Student: How does the starting nanobody sit on its target, a pentatricopeptide repeat-containing protein from asterids?

Target sequence: MVRNGFLPDVKNCNRILRLLRDRDLVGKAREVYEMMGPFGIKPTIVTYNTMLDSFCKEGNVQQALDLLLEMQRRGCHPNDVTFNVLINGLSKKGDFEEAKELIGIW

Starting design: QVQLVESGGGLVQPGGSLRLSCVDSRSTSNYIFMNWYRQAPGKERELVAALLLGTYADYADSVKGRFTISRDNAKNTVYLQMRDLKPEDTAVYYCNLYDGRTGKYSPWGQGTQVTVSS

Predicted structure:
């Protein structure tokens, strides 16, 4: 339940996640993401893409890939933004073979 | 059009092993996900194993530690190695692929039947 009277919905969650991403607060972004399930808030493509971007900015590409797998398990299809975020993250971490594979698919 | 052929199913005793194969005779190596699903009688199709970018594997909790997904790059083949099979693994098994070029999952094939009975 919302503790301070705020009514969480997916749009508000996504706005908060974007704010936390822009401030490099990935730990807090993860906490918000993880609270969505217990509050009955279903992640959207924007939710996933924002979290993927946060993991990649932190340099934690493995967590980004794990989230992409979770995305598919939950029936949410990757899109152009998803792949652009991952390509940039993989390139910066030096995982060029994975980045080349994604680029070749696109 | 992508054509997927599943094979390797059969009748096996509990504790047994099987290796399923998924071959695409017209495939390229452009797939983002390579997946195995299963459908037991009267149940919905469920994702059992996924291979992301040919490298990163994930599994349903019910099969973790018993099933292994892999691919043979040279043969355009995706495998599901199933070990320590249990009666609840009885199902028709299907593969599909997510093609990043089209943004679509491949059509379902005929599947391959796995039956685990004592």

Tutor: It lies across a largely helical surface. Numbering each chain sequentially, the binder's Phe33 in CDR1 and Leu52 in CDR2 cover the target's Leu68 and Leu69, while its Asn35 and Tyr105 hydrogen-bond to the target's Gln72. Binder Asp58 and Arg71 form salt bridges with target Arg73 and Glu101, respectively. All structures and outcomes here come from computation, not measurement.

Student: Should mutating the binder's glycine 103 to methionine be avoided?

Tutor: No, it boosts predicted binding, and this variant becomes the incumbent, the best design so far. Gly103 in CDR3 has no lasting contact, whereas methionine reaches the target's Asn79, Asp80, Phe83 and Trp106. Binder Asn30 loses touch with target Ile105, but covering aromatic surface with a flexible, nonpolar chain probably outweighs that.

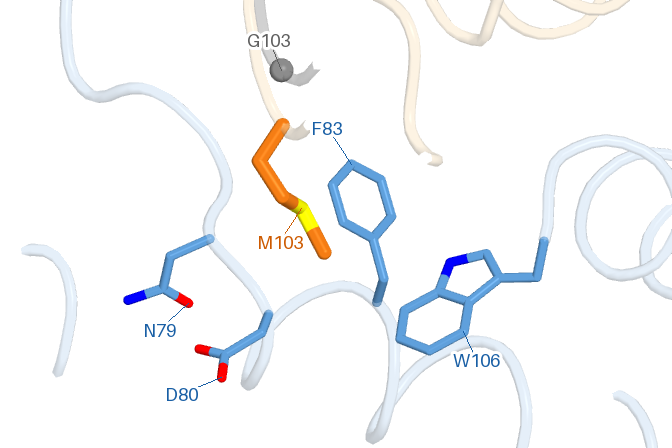
Glycine 103 to methionine near target Asn79, Asp80, Phe83 and Trp106, with the old side chain gray, the new one orange and target residues blue. In every panel, a dashed line is a polar contact in that particular model; the description keeps to bonds found in a majority of the models.

Student: Would you expect phenylalanine 33 to glutamine to help this binder engage the target?

Tutor: No, it should greatly hinder engagement. Phe33 rests against the target's Leu68, Leu69, Gln72 and Pro78, and with glutamine the binder has no reliable placement. In this incumbent, the ring seems to supply nonpolar contact that an amide alone cannot replace.

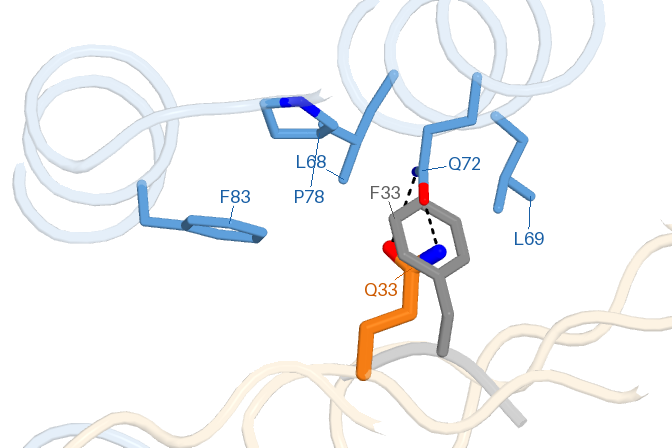
Phenylalanine 33 to glutamine, with target Leu68, Leu69, Gln72, Pro78 and Phe83.

Student: Is the variant with tyrosine 31 to arginine and tyrosine 98 to glutamate worse at binding than the incumbent?

Tutor: Yes, it is predicted to be far worse, with no dependable docking. Tyr31 in CDR1 only grazes the target's Ile105, but Tyr98 in CDR3 contacts its Pro78 and Phe83 and hydrogen-bonds to the Pro78 backbone. Putting a charge beside those nonpolar rings looks costly, though the two mutations cannot be separated here.

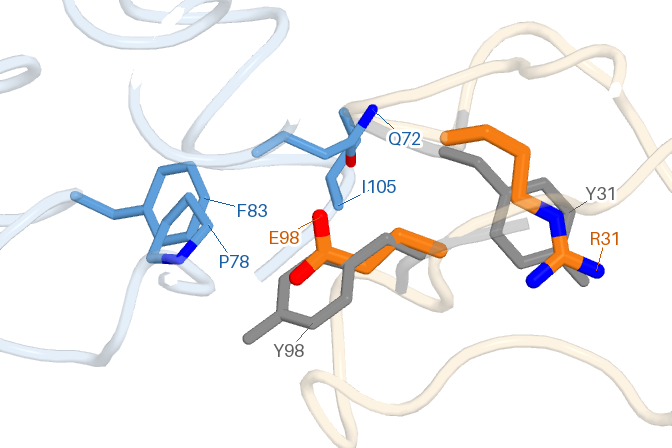
Tyrosine 98 to glutamate and tyrosine 31 to arginine, with target Gln72, Pro78, Phe83 and Ile105.

Student: Hypothetically, would leucine 52 to phenylalanine plus aspartate 58 to phenylalanine make binding worse or better?

Tutor: Worse, by prediction. Leu52 meets the target's Leu65, Leu68 and Leu69; phenylalanine keeps Leu65 and reaches Leu90 but leaves the other two. Phe58 only brushes target Asp66, giving up Leu69 and the Arg73 salt bridge. Neighbouring CDR2 contacts also rearrange, and either mutation could be responsible for the decline.

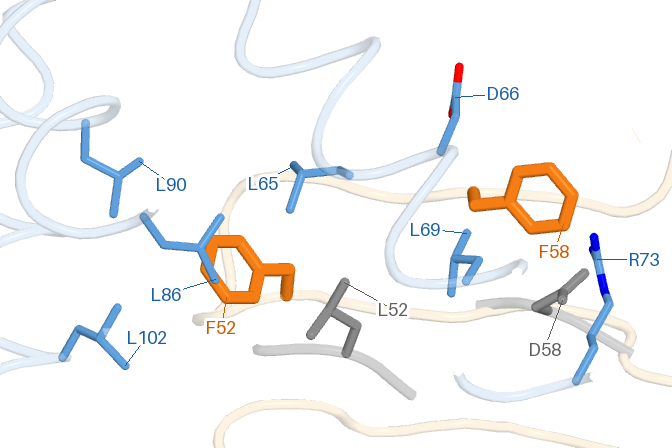
Leucine 52 and aspartate 58 each to phenylalanine, with target Leu65, Asp66, Leu69, Arg73 and Leu90.

Student: Is aspartate 58 to proline a gain-of-affinity mutation?

Tutor: No, it reduces predicted affinity, and the binder's position becomes uncertain. Asp58 lies against the target's Leu69 and pairs with its Arg73. Proline, like phenylalanine, cannot make that salt bridge, which suggests the negative charge is useful. It may also strain the backbone.

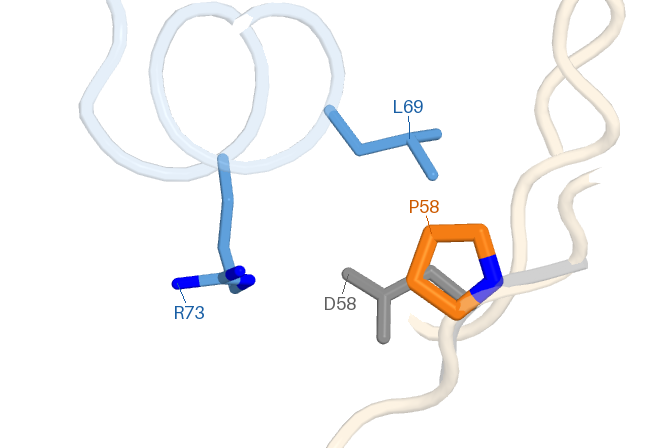
Aspartate 58 to proline, laid onto the earlier design's pose, with target Leu69 and Arg73.

Student: Does leucine 52 to tryptophan weaken or strengthen the association?

Tutor: It weakens the modelled association greatly, leaving no trustworthy arrangement of the two chains. Leucine nestles among the target's Leu65, Leu68 and Leu69. Tryptophan is hydrophobic too, so its broad, rigid rings are probably the wrong shape for that spot.

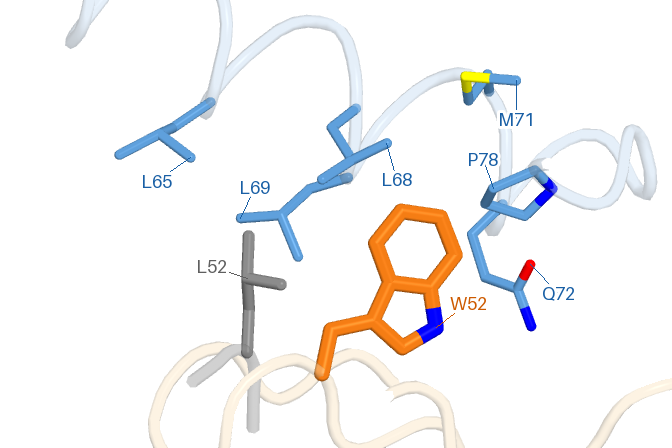
Leucine 52 to tryptophan, with target Leu65, Leu68, Leu69, Met71, Gln72 and Pro78.

Student: Should the combination of phenylalanine 33 to glutamine, alanine 57 to threonine and tyrosine 105 to tryptophan be avoided?

Tutor: No, it boosts predicted binding, and all three join Met103 in the new incumbent. Gln33 leaves the target's leucines and Pro78, hydrogen-bonds to its Gln72 and touches its Phe83. Thr57 in CDR2 just skims target Leu69, where alanine had no regular contact. In CDR3, Tyr105 bonded to target Gln72 and His77; Trp105 keeps the His77 bond, covers Pro78 and Phe83, and takes over the Pro78 backbone bond from binder Tyr98. Meanwhile, binder Met103 loses target Asn79 and Asp80.

Since Gln33 alone fares so poorly, its surroundings matter. Perhaps tryptophan restores nonpolar cover while glutamine takes up Gln72, but no single mutation can claim the gain.

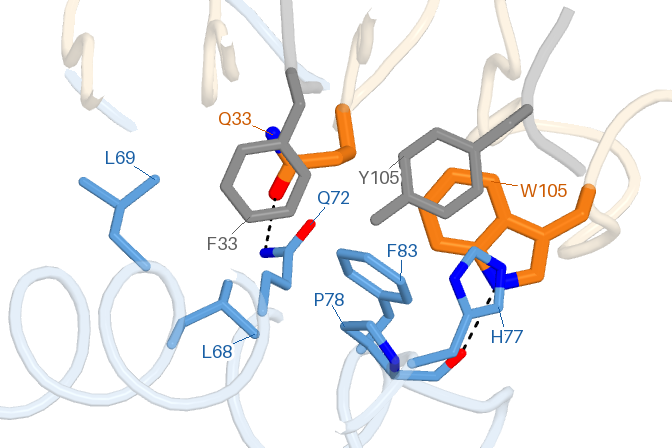
Phenylalanine 33 to glutamine and tyrosine 105 to tryptophan, with target Leu68, Leu69, Gln72, His77, Pro78 and Phe83.

Student: Would you expect leucine 53 to valine to help engagement?

Tutor: No, it should hinder it. Leu53 in CDR2 spans the target's Leu65 and Leu102. The shorter valine keeps Leu102 and meets Glu101 but misses Leu65, and binder Leu52 slips off target Leu69. A new hydrogen bond from binder Tyr56 to target Gln62 apparently does not repay the lost hydrophobic contact.

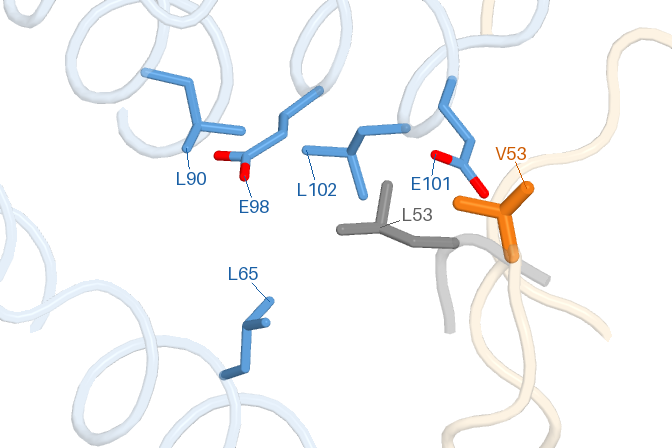
Leucine 53 to valine, with target Leu65, Leu90, Glu98, Glu101 and Leu102.

Student: Is the tyrosine 98 to aspartate variant worse at binding than the incumbent?

Tutor: Yes, it is computed to be far worse, with no convincing bound position. Tyr98 now leans on the target's Phe83. Aspartate removes that aromatic contact and brings a negative charge near target Asp80, both plausible penalties.

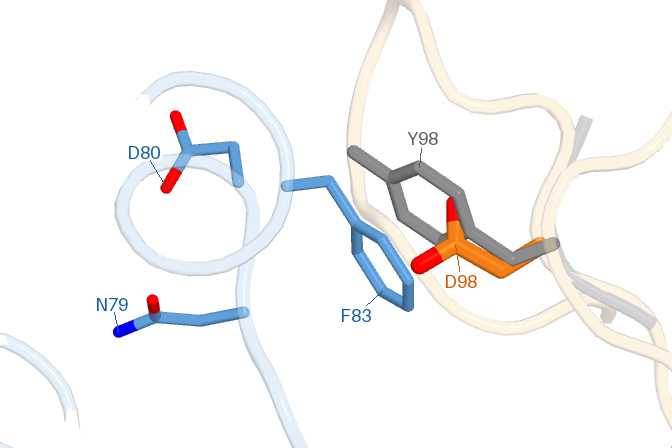
Tyrosine 98 to aspartate, laid onto the earlier design's pose, with target Asn79, Asp80 and Phe83.

Student: Hypothetically, would asparagine 35 to glycine make binding worse or better?

Tutor: Worse, the prediction says. Asn35 in CDR1 hydrogen-bonds to the target's Gln72, and glycine has no side chain to offer. Binder Gln33 also stops nestling against Gln72, so the two amides may work together there.

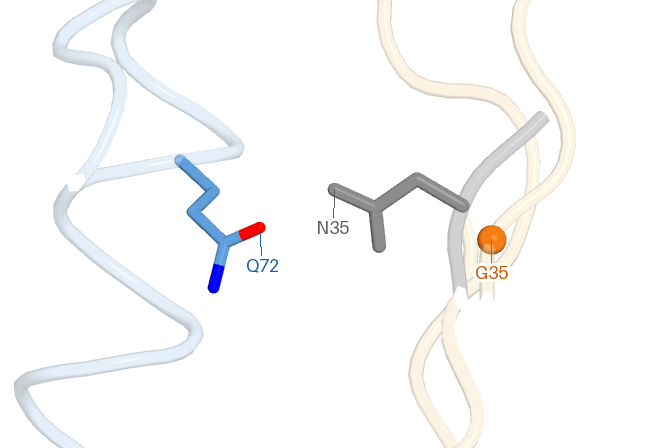
Asparagine 35 to glycine, with target Gln72.

Student: Do asparagine 30 to aspartate, tyrosine 31 to asparagine and tyrosine 59 to arginine together give a gain of affinity?

Tutor: No, they sharply reduce predicted affinity, and no credible complex emerges. In CDR1, Asn30 only grazes the target's Ile103 and Tyr31 has no consistent contact. Tyr59 in CDR2 just brushes target Arg73. Another arginine there might be repelled, but such marginal contacts do not explain so large a loss.

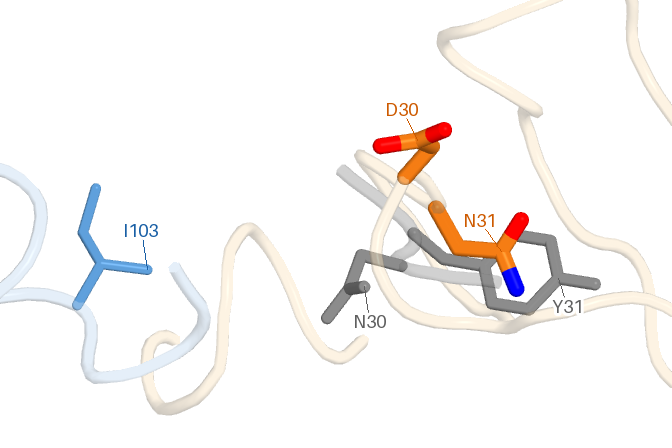
Asparagine 30 to aspartate and tyrosine 31 to asparagine, with target Ile103.

Student: Does the variant with leucine 52 to tryptophan, tyrosine 59 to phenylalanine and tyrosine 98 to threonine weaken or strengthen the association?

Tutor: It weakens the predicted association severely, and the docking is unresolved. Tyr59 is peripheral, but Leu52 sits on the target's leucine patch and Tyr98 on its Phe83. Trp52 is damaging by itself in the previous incumbent, so it is a likely contributor, while threonine's own effect is unknown.

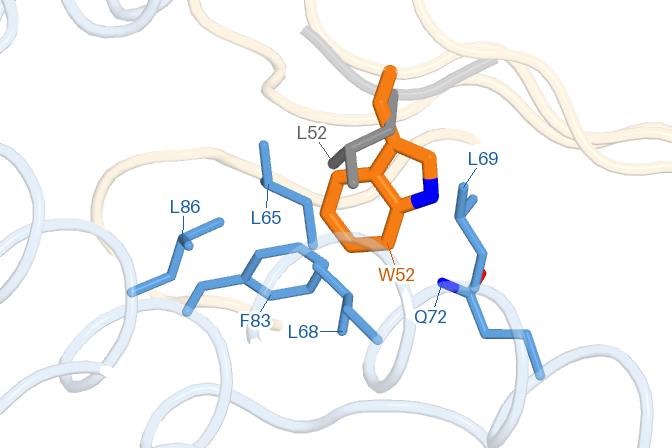
Leucine 52 to tryptophan, laid onto the earlier design's pose, with target Leu65, Leu68, Leu69, Gln72, Phe83 and Leu86.

Student: Should isoleucine 32 to serine, tyrosine 56 to aspartate and asparagine 96 to leucine, taken together, be avoided?

Tutor: Yes, predicted binding drops steeply, with no reliable placement. Ile32 in CDR1 contacts the target's Phe83, Ile87 and Leu102, Tyr56 in CDR2 covers its Leu65, and Asn96 in CDR3 hydrogen-bonds to its His77. The variant puts small polar groups at both nonpolar contacts and removes a hydrogen-bonding side chain, so any of the three could matter.

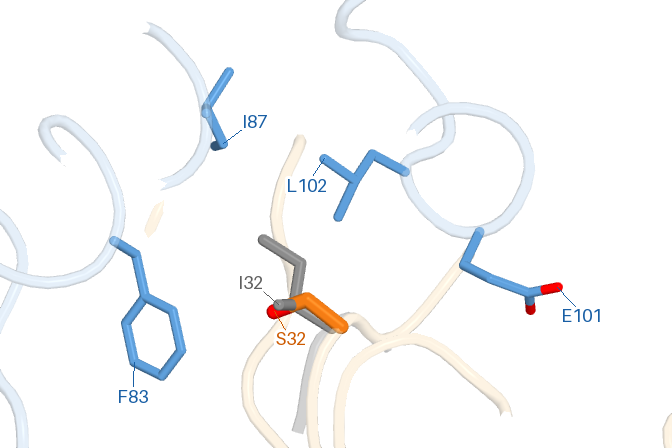
Isoleucine 32 to serine, laid onto the earlier design's pose, with target Phe83, Ile87, Glu101 and Leu102.

Student: Would you expect tyrosine 98 to arginine to help engagement?

Tutor: No, it should hinder engagement badly, and the bound position is again in doubt. Arginine might seem suited to the target's nearby Asp80, yet either charge does poorly here. Every replacement tried lacks the ring that meets target Phe83, making that the likelier requirement.

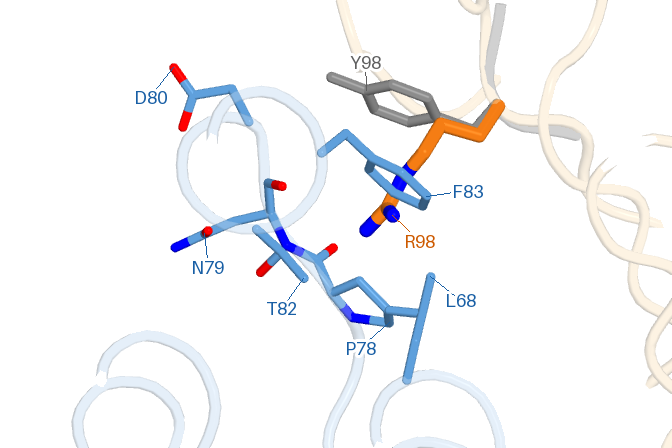
Tyrosine 98 to arginine, laid onto the earlier design's pose, with target Leu68, Pro78, Asn79, Asp80 and Phe83.

Student: Is the leucine 52 to isoleucine variant worse at binding than the incumbent?

Tutor: Yes, it is modelled as far worse, without a believable docking. Isoleucine matches leucine in size but branches closer to the backbone. Together with the aromatic variants, this suggests that fitting the target's Leu65, Leu68 and Leu69 depends on exact shape as well as hydrophobicity.

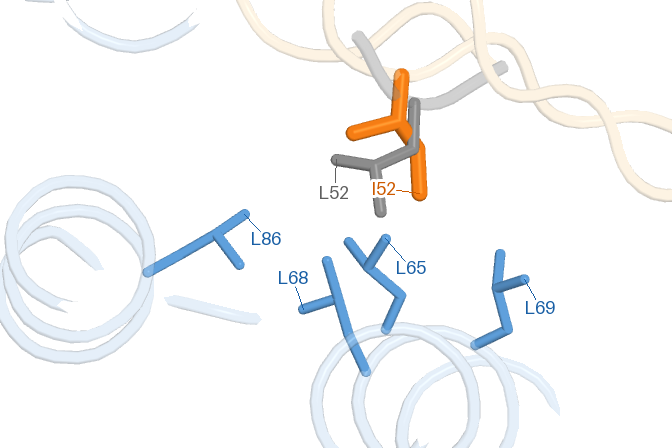
Leucine 52 to isoleucine, with target Leu65, Leu68, Leu69 and Leu86.

Student: Hypothetically, would glycine 54 to arginine plus tyrosine 56 to histidine make binding worse or better?

Tutor: Better, by prediction, and both are carried forward. Gly54 in CDR2 has no lasting contact, whereas arginine lies against the target's Glu101 and forms a salt bridge with it. His56 keeps a ring on target Leu65, as tyrosine did. The charge pair is an appealing explanation, but neither mutation appears alone.

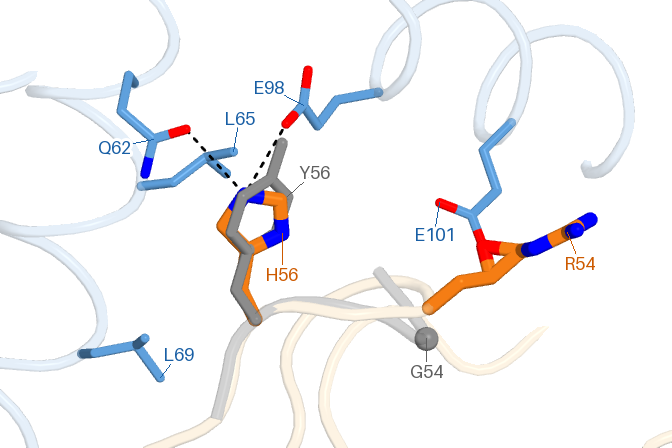
Tyrosine 56 to histidine and glycine 54 to arginine, with target Gln62, Leu65, Leu69, Glu98 and Glu101.

Student: Which design is best overall?

Tutor: That last one, carrying Gln33, Arg54, His56, Thr57, Met103 and Trp105. It is predicted to bind far better than the start, though confidence in its interface is only moderate.

Final design: QVQLVESGGGLVQPGGSLRLSCVDSRSTSNYIQMNWYRQAPGKERELVAALLLRTHTDYADSVKGRFTISRDNAKNTVYLQMRDLKPEDTAVYYCNLYDGRTMKWSPWGQGTQVTVSS

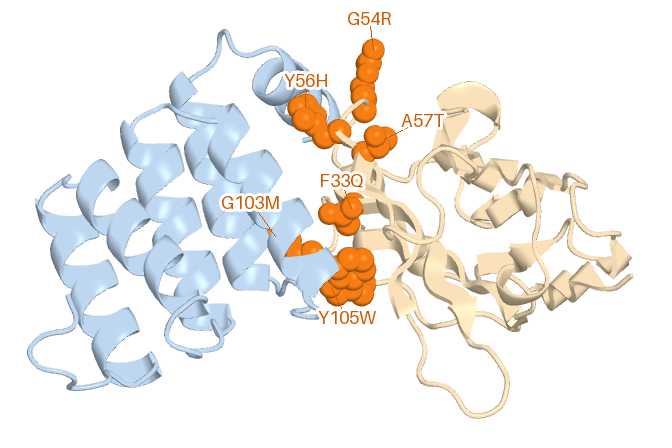
The final complex, with the target pale blue, the binder pale orange and side chains that differ from the start as orange spheres.

Student: What does this target want from a binder?

Tutor: The predictions favor covering two nonpolar areas. Around the target's Leu65, Leu68, Leu69 and Leu102, they favor leucine at binder positions 52 and 53, with a ring retained at 56. Around its Phe83, they favor the binder's Ile32, Tyr98, Met103 and Trp105, the last also bonding to target His77 and the Pro78 backbone.

They also favor matched polar partners: binder Asn35 and Gln33 for target Gln72, binder Asp58 for target Arg73, and probably binder Arg54 for target Glu101. Gln33 is favored only alongside Thr57 and Trp105.

They disfavor reshaping the binder's Leu52, shortening Leu53, putting a charge in place of Tyr98, and removing the amide at 35 or the acid at 58.